# Designing a minibinder against a Lachnospiraceae polysaccharide deacetylase

The target was a polysaccharide deacetylase from Lachnospiraceae, possibly a single domain of it.

Target sequence: MQDSREKKQCLIFVRNNANDTADRIEAYAKKSGMKVVETIFNTDKKAVERLRYYIERDAIICVLVRDVVDISMELNEIKAVMTLAAEHGISINTGAVKKLP

Starting minibinder sequence: SREADERALRIARRLEREVTDEDLDELADVLSKSRLSKETRREAREILERVRERVEREAPKLRGPKEKKMNQKASLYIILPFSLLEKQD

Predicted complex (target, then binder):
């Protein structure tokens, strides 16, 4: 049942084969009351293209990552994603996972 | 290098006085191109922790999905230097 409150929608982006990381970030999103629209594994060049697509659609409030260096091996690509997110008012959150042992 | 160490600390100290996107970007460039000494990485991290705390304090909590959403670009850009410092470790 839906009421007038909107759920915050987020996107999870993780390194290839980072299933444990993805599970931990999903648990954080659920605890924080966010709906995960997709979990993207960085398997190839299309992963960053899909991340940018979600940012450009302006349908999410944040991207959840372990660390922004997981977005790309190229600094300029990381910066481009962060700039695009900032232009759309979308945050990139890293804090949920770095405190785990 | 010694030059990179000195430049990184100058930028971090400038950020401690006034946070700008240009300085955050410049610091990221230095950290991506040059490996800093352990001592410099520790000092830079300590300075950046104070900068991040100020940025987060000045960007009040966003309680709902309303349009007081993230208009603090600095809180987004500050995480990149931390990630690059950690990568050098």
């Amino acid at each position: 049942m839906q009421d007038s409150r909107e759920k915050k929608q987020c996107l999870i982006f993780v390194r290839n084969n980072a299933n444990d990381t993805a599970d931990r970030i999903e648990a954080y999103a659920k605890k924080s009351g966010m709906k995960v629209v997709e979990t993207i594994f960085n398997t190839d060049k299309k992963a960053v293209e899909r991340l940018r697509y979600y940012i450009e659609r302006d349908a999410i409030i944040c991207v959840l990552v372990r660390d922004v260096v997981d977005i790309s091996m190229e600094l300029n690509e990381i910066k481009a994603v962060m700039t695009l997110a900032a232009e759309h008012g979308i945050s990139i959150n890293t804090g949920a996972v770095k405190k785990l042992p | 290098s010694r030059e990179a160490d000195e430049r990184a600390l100058r930028i971090a100290r400038r950020l401690e006085r006034e946070v700008t996107d240009e300085d955050l970007d410049e610091l990221a460039d230095v950290l991506s191109k040059s490996r800093l000494s352990k001592e410099t990485r520790r000092e830079a991290r300590e300075i950046l922790e104070r900068v991040r705390e100020r940025v987060e304090r000045e960007a009040p909590k966003l309680r709902g999905p309303k349009e007081k959403k993230m208009n603090q670009k600095a809180s987004l850009y500050i995480i990149l230097p931390f990630s690059l410092l950690e990568k050098q470790d």

Every structure and binding outcome described here was computed, and none was measured.

## Trial 1: L76Y and I79E

With the binder mutations L76Y and I79E, predicted affinity decreased relative to the starting design. Both positions lay in the binder's fourth helix, where L76 had rested against target A85, A86, S91 and I92, and I79 against target V68. The variant had no reliable docked structure. A charge beside valine was a plausible liability, but the two effects could not be separated.

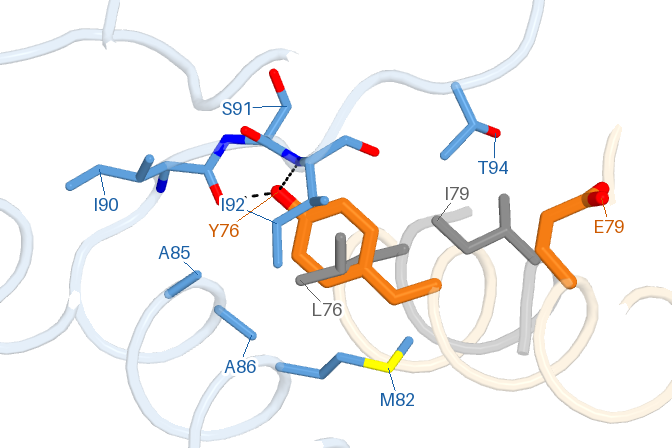
L76Y and I79E near target M82, A86 and I92, with old side chains in gray, new ones in orange and target residues in blue. The close-ups each come from a single predicted structure, whose polar contacts are dashed; some don't hold up in repeat predictions, and the text doesn't count them.

## Trial 2: I79G and L84S

Combining I79G with L84S was expected to reduce affinity greatly, and left the binding mode uncertain. Glycine removed the side chain that had met target V68, while serine replaced a leucine that grazed target V69 and L75. Lost nonpolar surface and glycine's tendency to loosen helices may both have contributed.

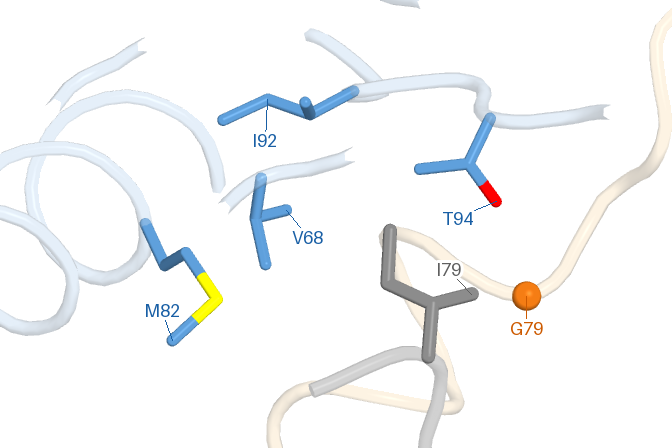
I79G with target V68, M82, I92 and T94.

## Trial 3: L76D and S83D

L76D with S83D was predicted to be severely damaging, with no dependable placement on the target. One aspartate replaced the leucine lying against target A85, A86 and I92. The other replaced a serine hydrogen-bonded to target D67, an acid already close to binder E86. Charge burial and repulsion were likely penalties.

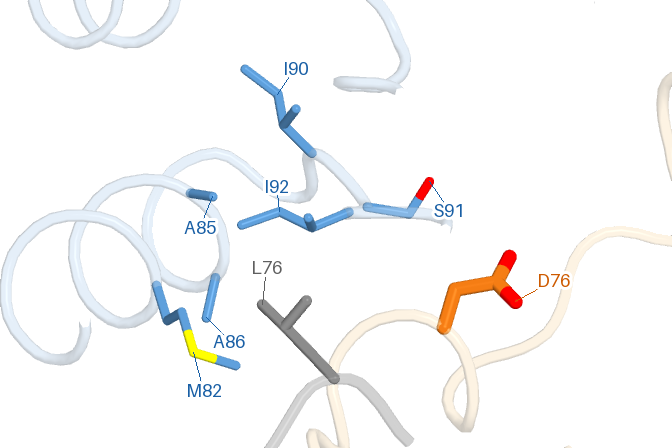
L76D, laid onto the earlier design's pose, with target M82, A85, A86 and I92.

## Trial 4: I79Q and L80K

Predicted affinity fell sharply with I79Q and L80K. Binder I79 had contacted target V68, and binder L80 had leaned on target L75 and M82. No convincing complex emerged, perhaps because a polar amide and a charged amine were poor partners for this greasy surface.

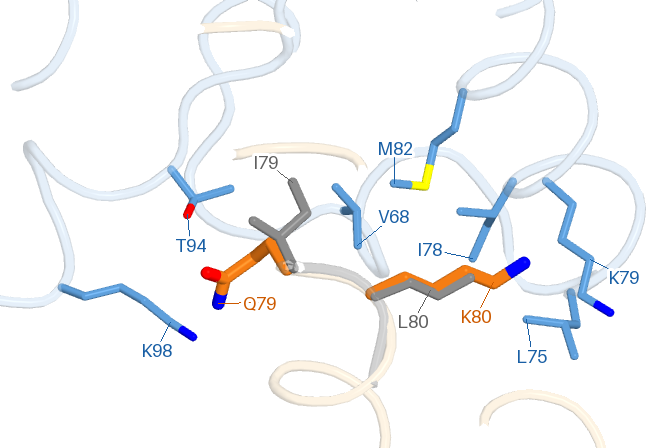
L80K and I79Q, laid onto the earlier design's pose, with target V68, L75, I78 and M82.

## Trial 5: A28S and S83T

The pair A28S and S83T was expected to reduce affinity. A28, in the binder's second helix, had lightly brushed target L75 and K79. Threonine retained the hydroxyl that S83 had offered target D67, but its branched shape suits helices less well. With the docking uncertain, neither small change could be singled out.

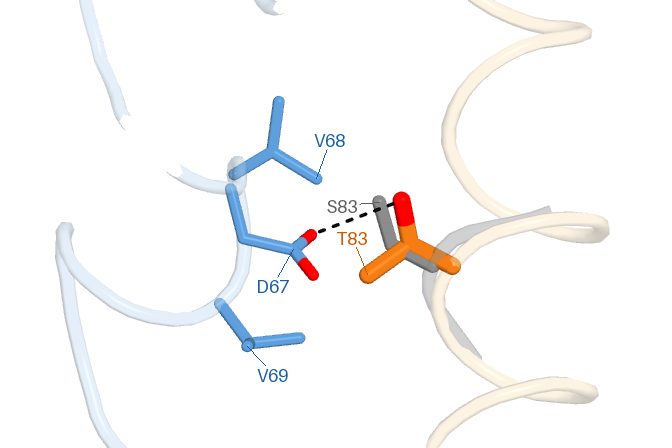
S83T with target D67, V68 and V69.

## Trial 6: L80Y and K87S

Introducing L80Y and K87S lowered predicted affinity. Tyrosine brought a ring and a hydroxyl to the leucine's place against target L75 and M82, while serine replaced a lysine that only skimmed target V69. L80 had the more substantial contacts to lose, although the variant's pose was too uncertain to show what happened to them.

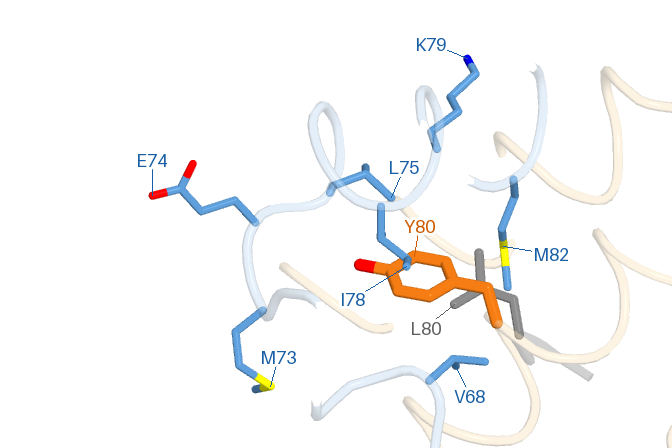
L80Y with target V68, L75, I78 and M82.

## Trial 7: Y77W and S83H

Y77W together with S83H was predicted to be damaging and gave no trustworthy binding geometry. Binder Y77 had made glancing contact with target M82, T83 and A86, and binder S83 had bonded to target D67. Both replacements were larger, so crowding was a possibility. The starting design remained the current lead.

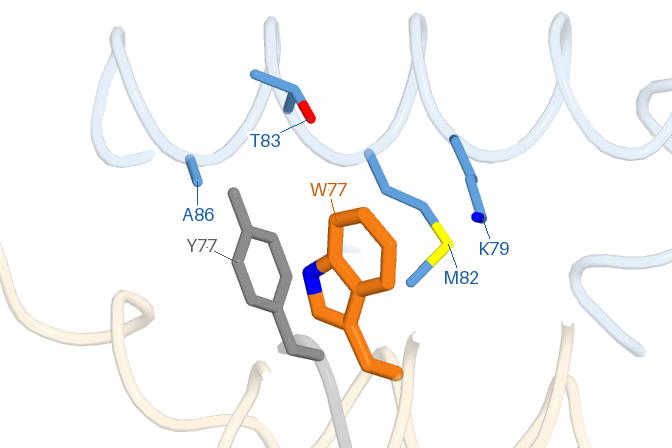
Y77W with target K79, M82, T83 and A86.

## Trial 8: Q72R and L76Y

With Q72R and L76Y, predicted affinity increased, and this variant became the current lead. Binder Q72 had lacked a stable contact, whereas the longer arginine reached target G89. Y76 kept the leucine's contacts with target A86 and S91, traded A85 and I92 for G89 and I90, and hydrogen-bonded to the G89 backbone. Binder Y77 also settled against target K79 and M82.

Tyrosine's ability to combine packing with a polar bond seemed to suit this site. Its different outcome in trial 1 suggested that I79E had been harmful there, that Q72R helped here, or both.

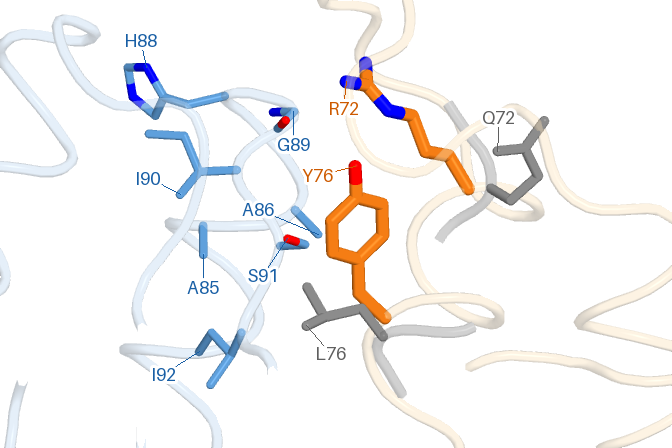
L76Y and Q72R with target A86, G89, I90 and S91.

## Trial 9: L62F and K73R

Adding L62F and K73R decreased predicted affinity, so neither was kept. In a binder loop, phenylalanine lost the faint contact that L62 had made with target G89. In the fourth helix, R73 preserved the lysine's hydrogen bond to target T83 but no longer lay against target A86. Conserving charge had not conserved packing, though either loss might have mattered.

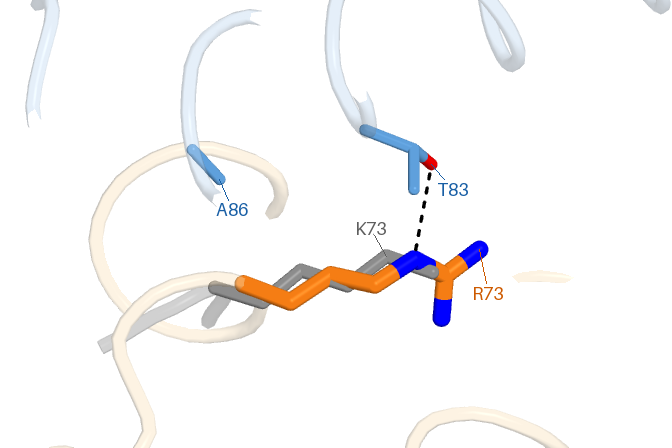
K73R with target T83 and A86.

## Trial 10: K66V and Y77Q

K66V with Y77Q was expected to reduce affinity substantially, and the binder could not be placed reliably. In the current lead, K66, in the fourth helix, formed a salt bridge with target D58 and a hydrogen bond to the backbone of target H88. Valine's side chain could supply neither. Glutamine, meanwhile, removed the ring lying against target K79 and M82.

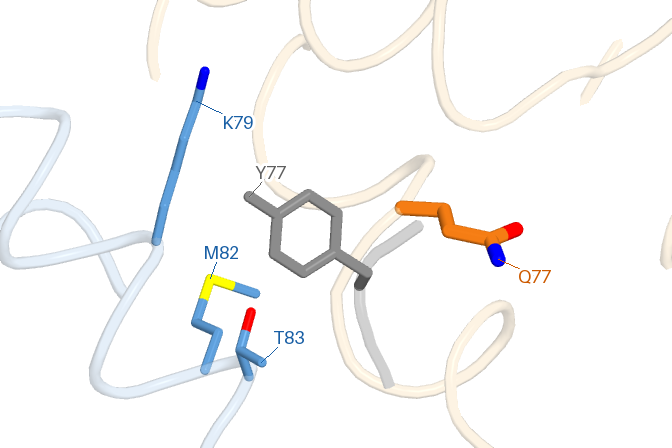
Y77Q with target K79, M82 and T83.

## Trial 11: K66W and S83N

A large drop in predicted affinity followed K66W and S83N, again without a well-defined complex. Tryptophan lacked the charge that had paired binder K66 with target D58. Asparagine can donate hydrogen bonds, but may not have matched the serine's geometry at target D67.

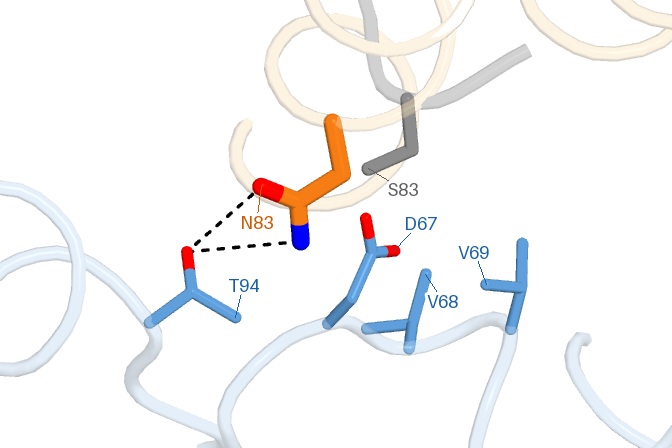
S83N with target D67, V68 and V69.

## Trial 12: Y76I and L84R

Y76I and L84R were together predicted to be highly damaging, leaving the docking unresolved. Isoleucine had neither the tyrosine's reach across target A86 and G89 to S91 nor a hydroxyl for the target backbone. Arginine introduced charge where binder L84 had grazed the nonpolar target residues V69 and L75. Either could have upset the fit.

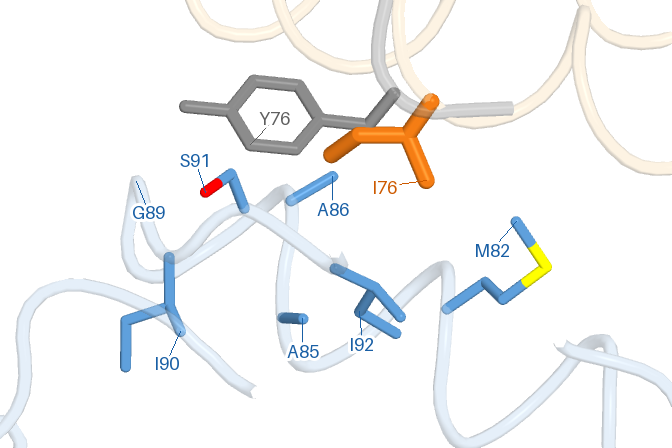
Y76I, laid onto the earlier design's pose, with target A86, G89, I90 and S91.

## Trial 13: K69R and Y77F

The combination of K69R and Y77F was expected to enhance affinity, and both were carried into the current lead. Binder K69 had made no lasting contact, while R69 just reached target E87, an acid suited to its charge. F77 kept the contacts with target K79 and M82 and added T83, suggesting that the ring did not need its hydroxyl. Binder Y76 also moved off target G89 and switched its hydrogen bond to the backbone of target I90. Neither mutation could be credited alone.

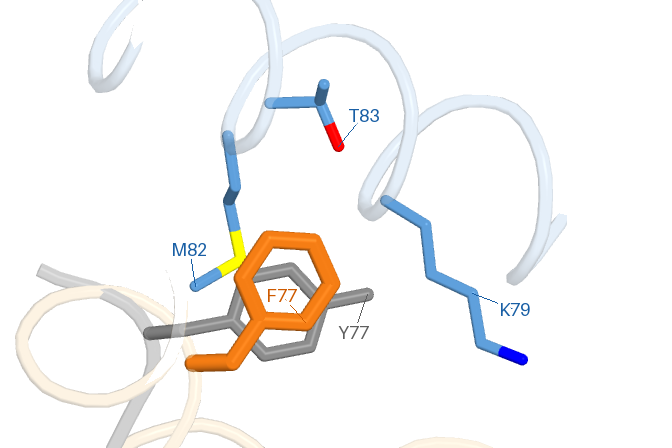
Y77F with target K79, M82 and T83.

## Trial 14: D21E and P81F

Predicted affinity increased greatly with D21E and P81F, making this variant the current lead. Neither position, in the binder's second and fourth helices respectively, touched the target consistently before or after, so direct contacts did not explain the gain.

Replacing a helix-disrupting proline may have steadied the main binding helix, and glutamate also favors helices more than aspartate does. Elsewhere, binder S32 gained contact with target L75, and binder L80 shifted from L75 to target V68. Binder Y76 gained packing with target M82 and lost it with I90, while keeping its backbone hydrogen bond.

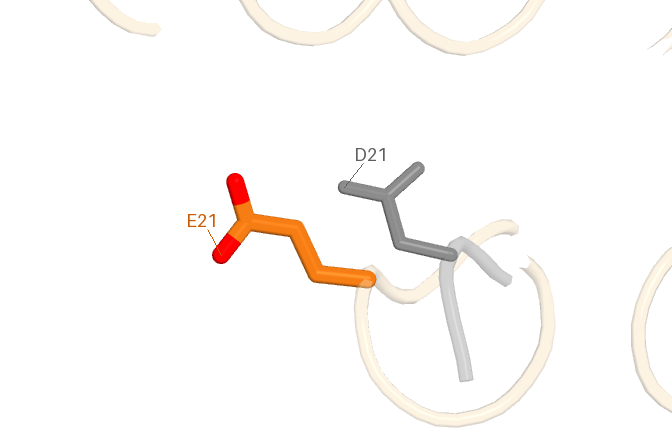
D21E, with no target residue close enough to be drawn.

## Trial 15: Y76S and L80Y

Y76S paired with L80Y was expected to reduce affinity severely. S76 still touched target M82, but lost A85, A86 and the hydrogen bond to I90. Y80 added target V69 and L75 to the leucine's contacts with V68, I78 and M82.

Binder R72, K73 and I79 also picked up contacts, but the salt bridge from binder D29 to target K79 disappeared, as did the hydrogen bond from binder R72 to the target A86 backbone. The added packing apparently could not replace the lost interactions.

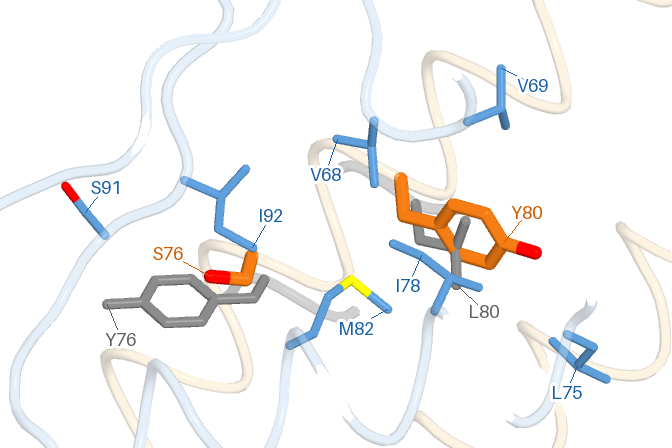
L80Y and Y76S with target V68, L75, M82 and I92.

## Trial 16: F77Y and I79E

With F77Y and I79E, predicted affinity decreased steeply. Binder Y77 retained the contacts with target K79 and M82, whereas binder E79 left target V68 and only brushed T94. Binder S32 also lost target L75. This pointed toward I79E, although the restored hydroxyl could have contributed, since trial 13's gain had included its removal.

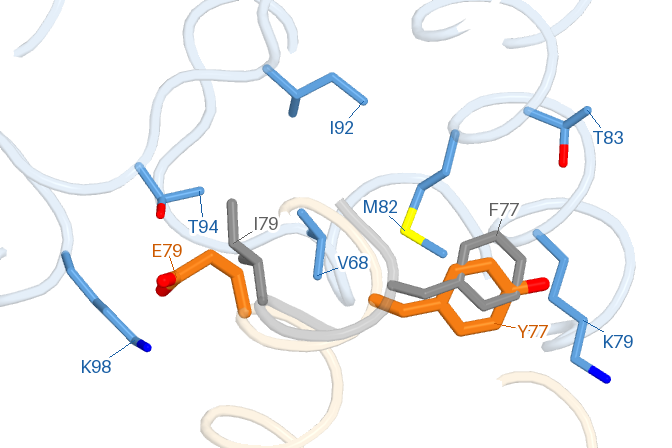
F77Y and I79E with target V68, K79, M82 and T94.

## What the predictions favored

The best design came from trial 14 and carried D21E, K69R, Q72R, L76Y, Y77F and P81F. Its interface was modelled with confidence, and its predicted affinity was far higher than that of the starting design.

Final sequence: SREADERALRIARRLEREVTEEDLDELADVLSKSRLSKETRREAREILERVRERVEREAPKLRGPKEKRMNRKASYFIILFFSLLEKQD

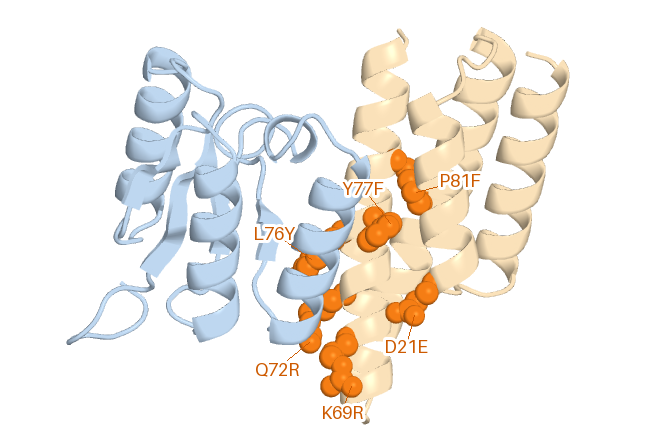
The final complex, with the target in pale blue, the binder in pale orange and side chains that differ from the start as orange spheres.

The predictions favored a largely nonpolar core on the binder's fourth helix. Y76 covered target M82, A85 and A86 and bonded to the I90 backbone, while F77 lay against target K79 and M82. Aliphatic side chains suited the neighboring positions, with I79 on target V68 and L80 on target V68, I78 and M82. Phenylalanine was preferred to proline at binder position 81, possibly for the sake of the helix.

Around this core, the favored binder had R69 against target E87, R72 at target A86 and G89, K73 against target T83, and the small S83 bonded to target D67. Its second helix supplied D29 for a salt bridge with target K79, and A28 and S32 against target L75.

Because mutations came in pairs, the warnings were tentative. The predictions argued against aspartate, serine or isoleucine at binder position 76, glutamine or tryptophan at 77, polar residues or glycine at 79, and lysine or tyrosine at 80. They also favored keeping binder K66, S83 and L84, since every variant that replaced one of them had lower predicted affinity.